# A nanobody against a bacterial Mrr-like N-terminal domain

How does a binder settle onto a surface where acidic and basic side chains flank a patch of small, uncharged residues? Charges need partners or water, while small residues offer little to grip. That was the problem posed by this largely helical site on a bacterial restriction system protein containing an Mrr-like N-terminal domain. Everything said here about structures and binding came from computational prediction, not measurement.

Target sequence: MNSKPNRITESKIGIAALRIMASRPSGEATVHRIKKEMPNYVNLTSEDREQSETRPNEEMWEQQVRNLKSHAATEGNIFCEGFADTPRKGVYKITTAGRSHLRGMGY

Starting nanobody: QVQLVESGGGLVQAGDSLRLSCAASGRTDIILVMGWFRQAPGKERERVASIDLREGLTDYADSVKGRFTISRDNAKRTLYLQMNTLKPEDTAVYYCAAWAGNGKIYWGQGTQVTVSS

The two are predicted to dock like this:
Amino acid sequence: MNSKPNRITESKIGIAALRIMASRPSGEATVHRIKKEMPNYVNLTSEDREQSETRPNEEMWEQQVRNLKSHAATEGNIFCEGFADTPRKGVYKITTAGRSHLRGMGY
Amino acid sequence: QVQLVESGGGLVQAGDSLRLSCAASGRTDIILVMGWFRQAPGKERERVASIDLREGLTDYADSVKGRFTISRDNAKRTLYLQMNTLKPEDTAVYYCAAWAGNGKIYWGQGTQVTVSS
């Protein structure tokens, strides 16, 4: 459903994650750091902060950050489109294509 | 608007080398980044390597670092992937990709690389 139930889209989470990775000197950011910094890049609603159905110690938006990797086969996903890699468990790294993509968006 | 044609795939033995080529045609003036993906049977497509055409910066998947080299010739519209010390796990269809300034990603049809043990 794309009726905007007042939750952030995975696409917006993905772009913010790329921006967080790009802000790091190495281009790498842990999933933990991406979650920590995410509120500085996006507006999260009370619906975004509801408890995750599958991860009771996480909010829904935090699940979406993890879902970036789980959904890596989906068209438009930052890993599917080649904008980021996972060099090791729990770490995302922006690629040259990801940096080019951010520049095209004005970041 | 952009067409990509891969070549150079084939059947080789473990330890061998192969060089893949990708010729870009059409609106090549809008291409910002080129790269290679691969997909093995039953697995997700994965990025292998990419190169920024403006600055020449490269990056590689960890699984191929030190063995594969992405490059382009002086025409800047032909992309290569030199694959050294090939392993059976490198067996896949390899796809050329081009990230364009219009926000689209263009794909080739792929070339099969098979590495027998």

Numbering runs sequentially along each chain, not by an antibody scheme. At the start, the binder's V33 rested on target A97, its S50 and D59 hydrogen-bonded to target T96, and its W99 hydrogen-bonded to the backbone of target E81. Binder R47 and D52 formed salt bridges with target D85 and R103, respectively. All mutations were in the binder, and each mutant was built on and compared with the best so far, the working design.

1. D52T was predicted to be damaging. The aspartate had paired with target R103, whereas threonine only grazed target T96, and binder W99 lost contact with target G82. Binder R54 no longer lay near R103, but that brought no net benefit. The lost charge, threonine's branched shape, or both may have been responsible.

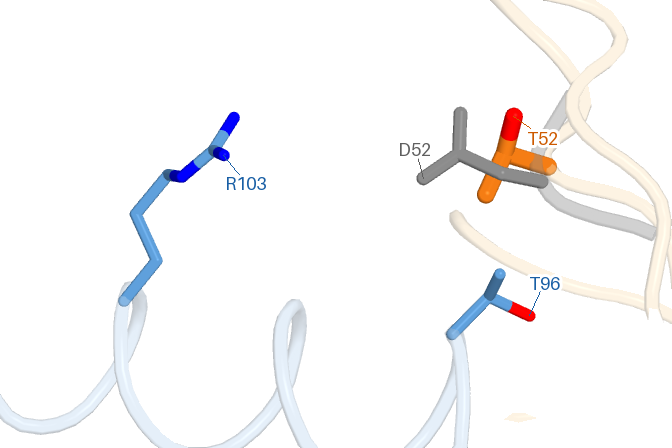
D52T beside target T96 and R103, with the old side chain gray, the new one orange and target residues blue. These views use one predicted model apiece and draw its polar contacts as dashes; the text goes by what most predictions agree on, which may be fewer bonds.

2. T58I+D59S was far less likely to bind, by the model. Binder T58 had only brushed target T96, but D59 had hydrogen-bonded to both its side chain and backbone. No reliable complex emerged. A shorter, uncharged serine might have failed to keep those bonds, although neither mutation was tested alone.

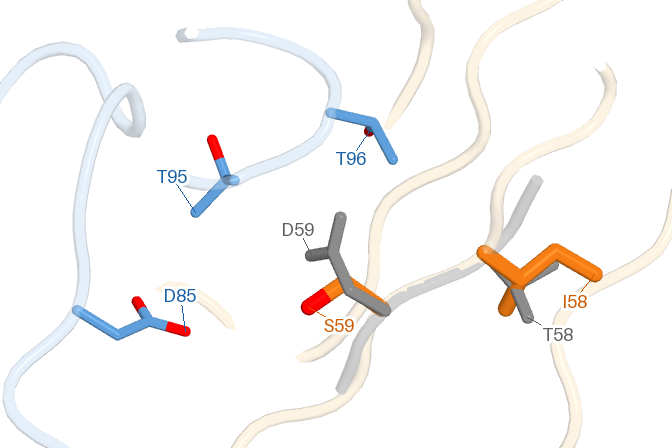
T58I+D59S laid onto the earlier pose, with target D85, T95 and T96.

3. D52R+I105V was predicted to be severely damaging. It replaced the partner of target R103 with another arginine and shortened the side chain resting on target E81. The model could not place this mutant with confidence. Repulsion between the arginines was plausible, but the valine may have contributed.

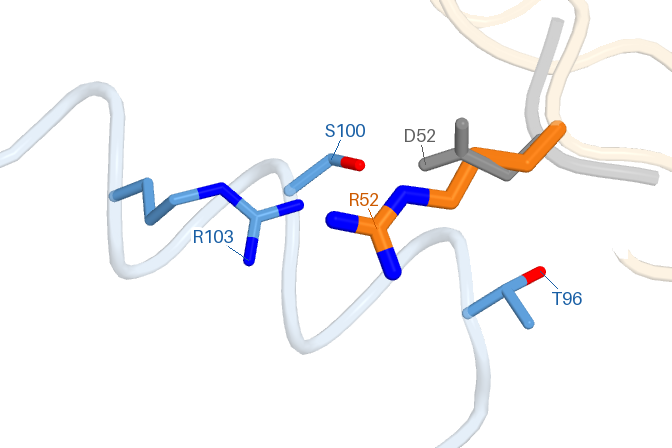
D52R near target T96, S100 and R103.

4. D52G was more likely to bind, by the model, and became the working design. The salt bridge to target R103 disappeared, as did the hydrogen bond from binder S50, and glycine scarcely met target T96. However, binder V33 now leaned on T96, and binder R54 was no longer close to R103. Since threonine had also removed the bridge and that repulsion, glycine's small size or flexibility may have made the difference.

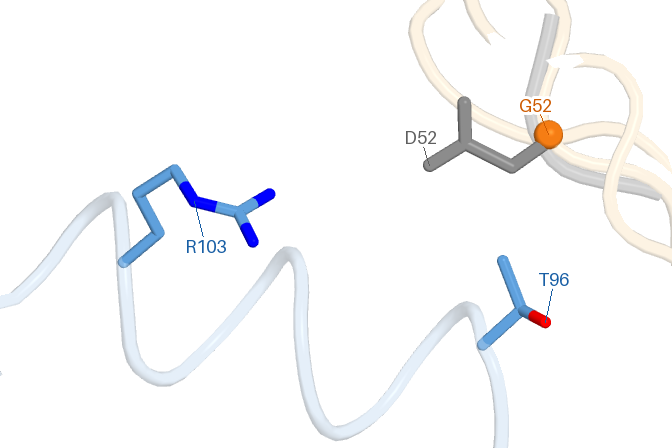
D52G with target T96 and R103.

5. G103N was predicted to be tolerated, without improving on the working design. The binder's glycine had made no lasting contact, and asparagine only just reached target H101. This CDR3 position apparently had room for a polar side chain.

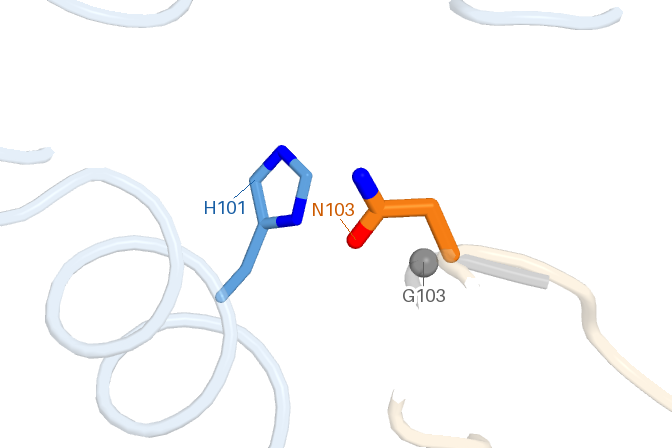
G103N beside target H101.

6. With S50M+E55K, the nanobody was much less likely to bind, by the model. Binder S50 had lacked a stable contact in the working design, and E55 had only skimmed target T96. Those slight contacts did not explain why no credible complex remained, and either the added bulk or the reversed charge could have mattered.

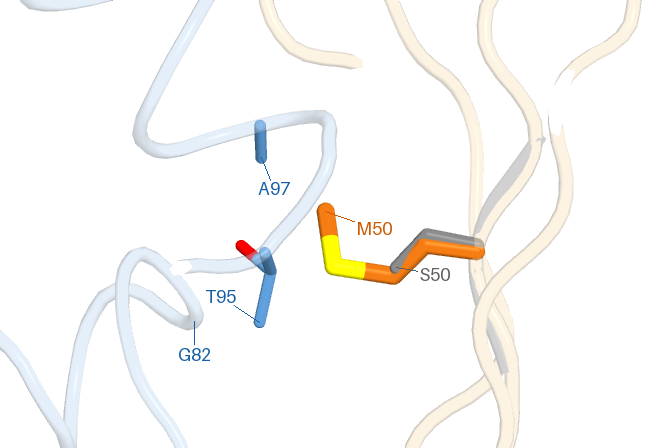
S50M laid onto the earlier pose, with target G82, T95 and A97.

7. E55K+G103N was predicted to be very damaging. Neither original residue had done much at the interface, yet the mutant could not be positioned reliably. Because G103N alone had been tolerated, suspicion fell on the lysine, shared with the previous mutant. It may have put too much positive charge into CDR2, which faced target R103.

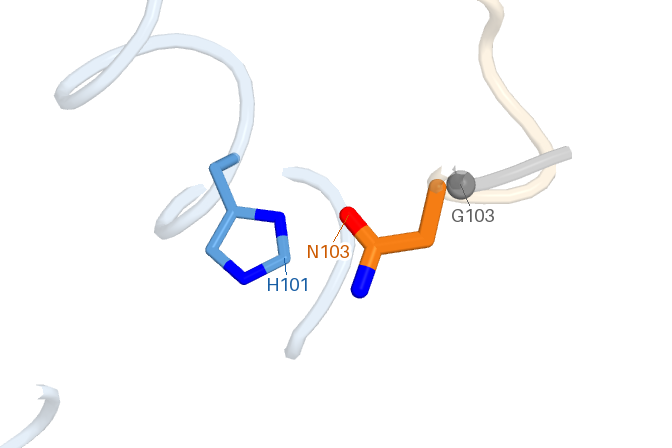
G103N laid onto the earlier pose, with target H101.

8. By the model, E55T+I105Y was far less likely to bind. It removed the acid at the edge of target T96 and put an aromatic ring where isoleucine had rested on target E81. No dependable arrangement resulted. Tyrosine may have been too bulky, but its effect could not be separated from the threonine's.

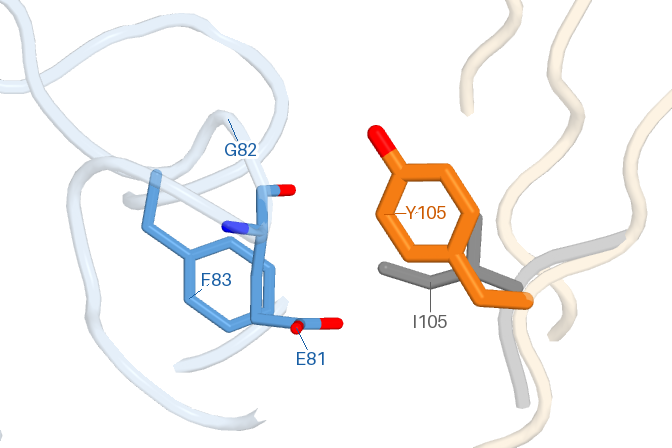
I105Y laid onto the earlier pose, with target E81, G82 and F83.

9. S50M+I105L was predicted to be advantageous and joined D52G in the working design. Where serine had held no steady contact, methionine lay across target T95, T96 and A97, whose methyl groups suit a flexible, nonpolar chain. Leucine kept isoleucine's contact with target E81. In the binder's framework, F37 and R47 let go of target G82, and E44 of target A73. Methionine's new packing was the likelier source of the gain, though it was not isolated.

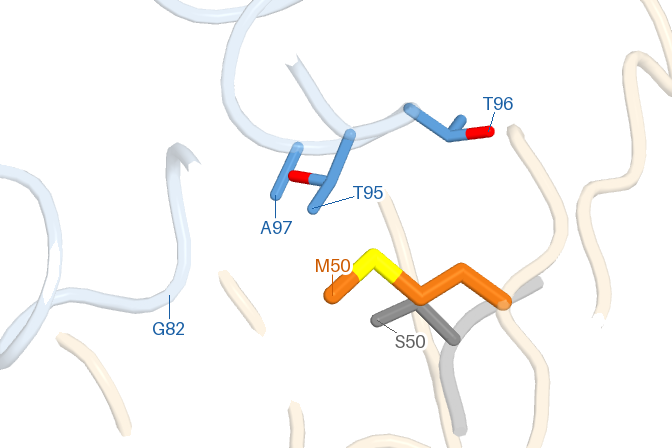
S50M with target G82, T95, T96 and A97.

10. G52D+G103N was more likely to bind, by the model, and both mutations entered the working design. Aspartate traded glycine's faint contact with target T96 for the restored salt bridge to target R103, while asparagine again grazed target H101. Either could have contributed. Removing this aspartate had helped earlier, so its value may have depended on its surroundings, now including binder M50.

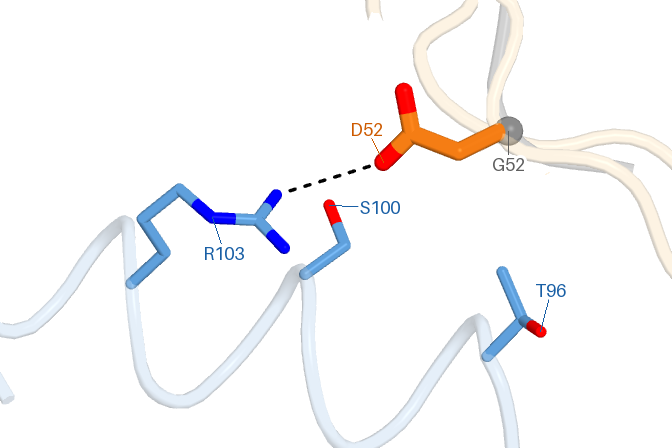
G52D near target T96, S100 and R103.

11. R54E was predicted to be highly damaging. Binder R54 sat near target R103, so an acid might have turned repulsion into attraction, yet no convincing complex formed. The contacts did not explain this. Perhaps the arginine supported its own loop or balanced the neighboring binder acids, D52 and E55.

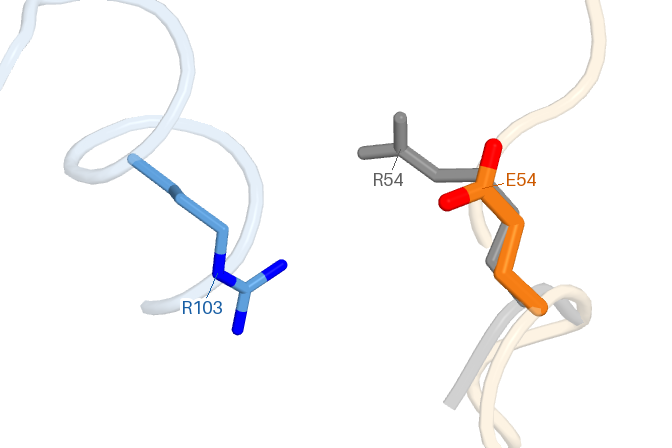
R54E laid onto the earlier pose, with target R103.

12. I30S left the nanobody about as likely to bind, by the model, and was not kept. Neither side chain at this CDR1 position made steady contact with the target. Binder N103 gained a hydrogen bond to target H101, with no evident benefit.

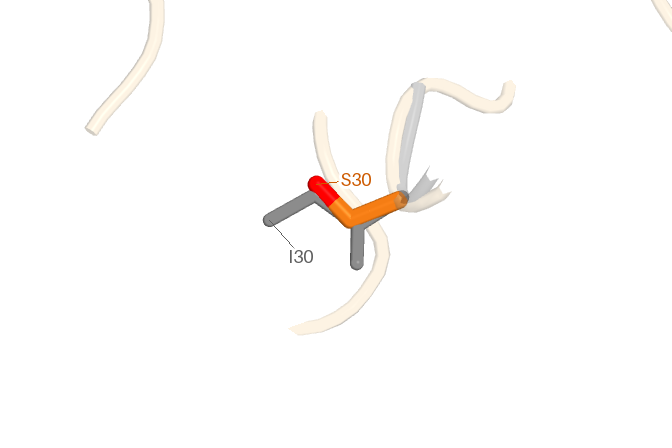
I30S, with no target residue close enough to be drawn.

13. E55I+L105I was predicted to be tolerated, and the working design stayed unchanged. Binder E55 by now formed a salt bridge with target R103, which isoleucine hardly reached. At binder position 105, isoleucine met target E81 just as leucine had. The bridge seemed dispensable, perhaps because binder D52 could still partner the arginine.

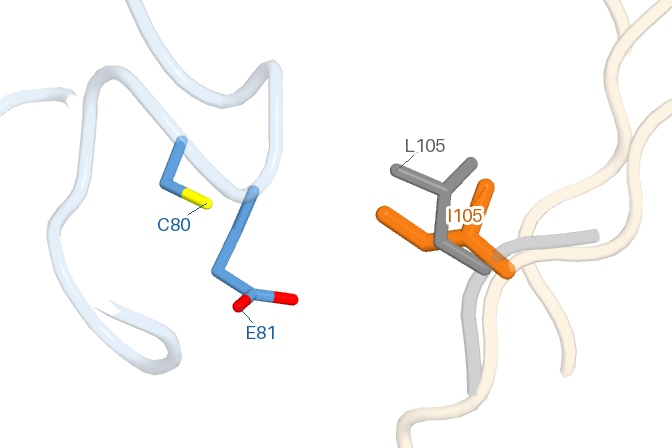
L105I beside target C80 and E81.

14. V33T+L105Y was much less likely to bind, by the model. Binder V33 had nestled against target T96 and A97, and L105 against target E81, but the mutant had no trustworthy placement. Threonine put a hydroxyl into a nonpolar contact, and tyrosine again added bulk at 105. Either could have been at fault.

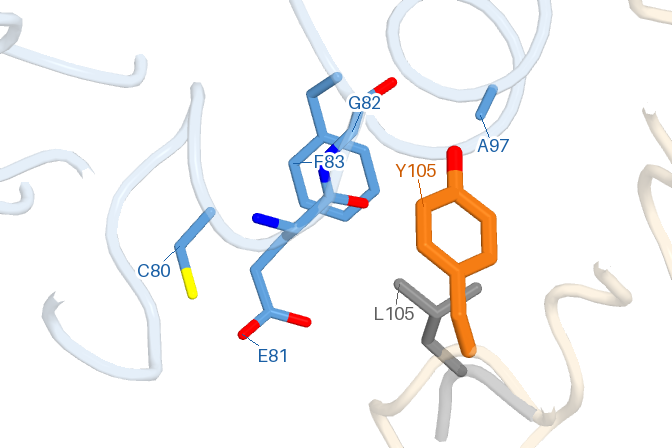
L105Y laid onto the earlier pose, with target C80, E81, G82, F83 and A97.

15. I51F was predicted to be neutral and was not adopted. Both residues made only glancing contact with target T96, suggesting that this side chain pointed mostly away from the interface.

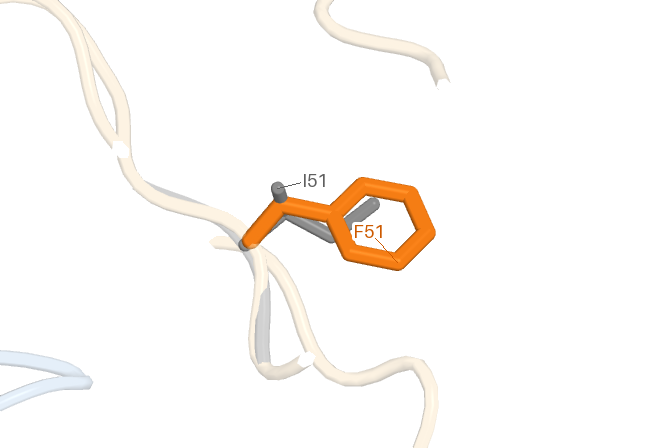
I51F, with no target residue near enough to be drawn.

16. I51V+E55G was likewise predicted to be tolerated, and was set aside. Valine kept the marginal contact with target T96, while glycine gave up the salt bridge to target R103. Once more, the acid at binder position 55 appeared optional with D52 present.

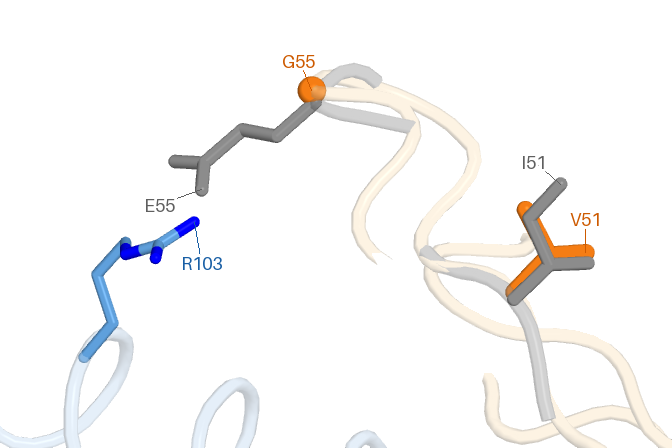
I51V+E55G with target R103.

17. M50S+W99F was predicted to be severely damaging. Serine removed the methionine that covered target T95, T96 and A97. Phenylalanine lacked the ring NH with which tryptophan could hydrogen-bond to the backbone of target E81. No reliable complex remained. Earlier designs had managed with serine, which cast suspicion on W99F without isolating it.

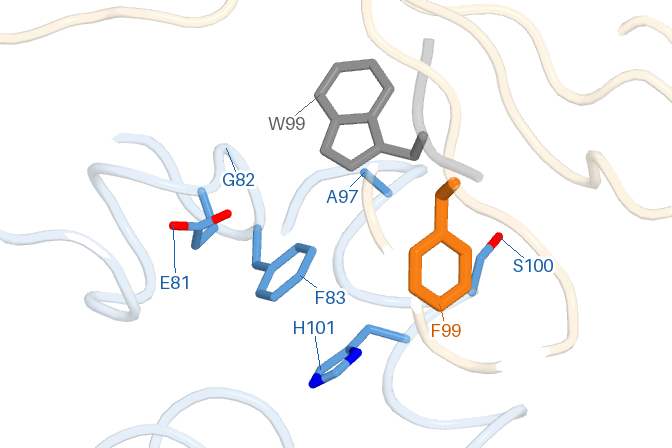
W99F laid onto the earlier pose, with target E81, G82, F83, A97, S100 and H101.

The best design overall was mutant 10, which differed from the start by S50M+G103N+I105L. It was far more likely to bind, by the model, and its interface was predicted with confidence.

Final sequence: QVQLVESGGGLVQAGDSLRLSCAASGRTDIILVMGWFRQAPGKERERVAMIDLREGLTDYADSVKGRFTISRDNAKRTLYLQMNTLKPEDTAVYYCAAWAGNNKLYWGQGTQVTVSS

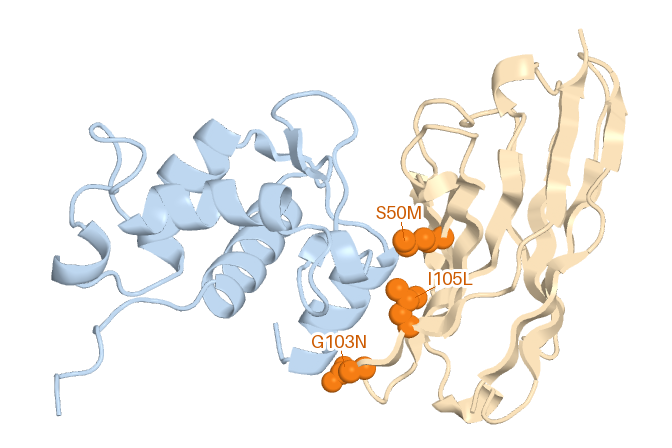
The final complex, with the target pale blue, the binder pale orange and side chains that differ from the start as orange spheres.

So what did this target want? The predictions favored nonpolar cover over target T95, T96 and A97, supplied by binder M50 and V33. Around that patch, the best design kept binder D59 hydrogen-bonding to target T96, W99 to the backbone of target E81, and R47 pairing with target D85. Binder position 105 suited leucine or isoleucine against target E81. With M50 present, the favored design offered target R103 an aspartate at binder position 52. Binder positions 30, 51 and 103 were permissive, and 55 could lose its acid when D52 was there.

The predictions argued against threonine at binder position 52 and, less certainly because they came in pairs, against arginine at 52, lysine at 55, tyrosine at 105, and replacing V33, D59 or W99. They also favored keeping binder R54, even beside a like charge on the target.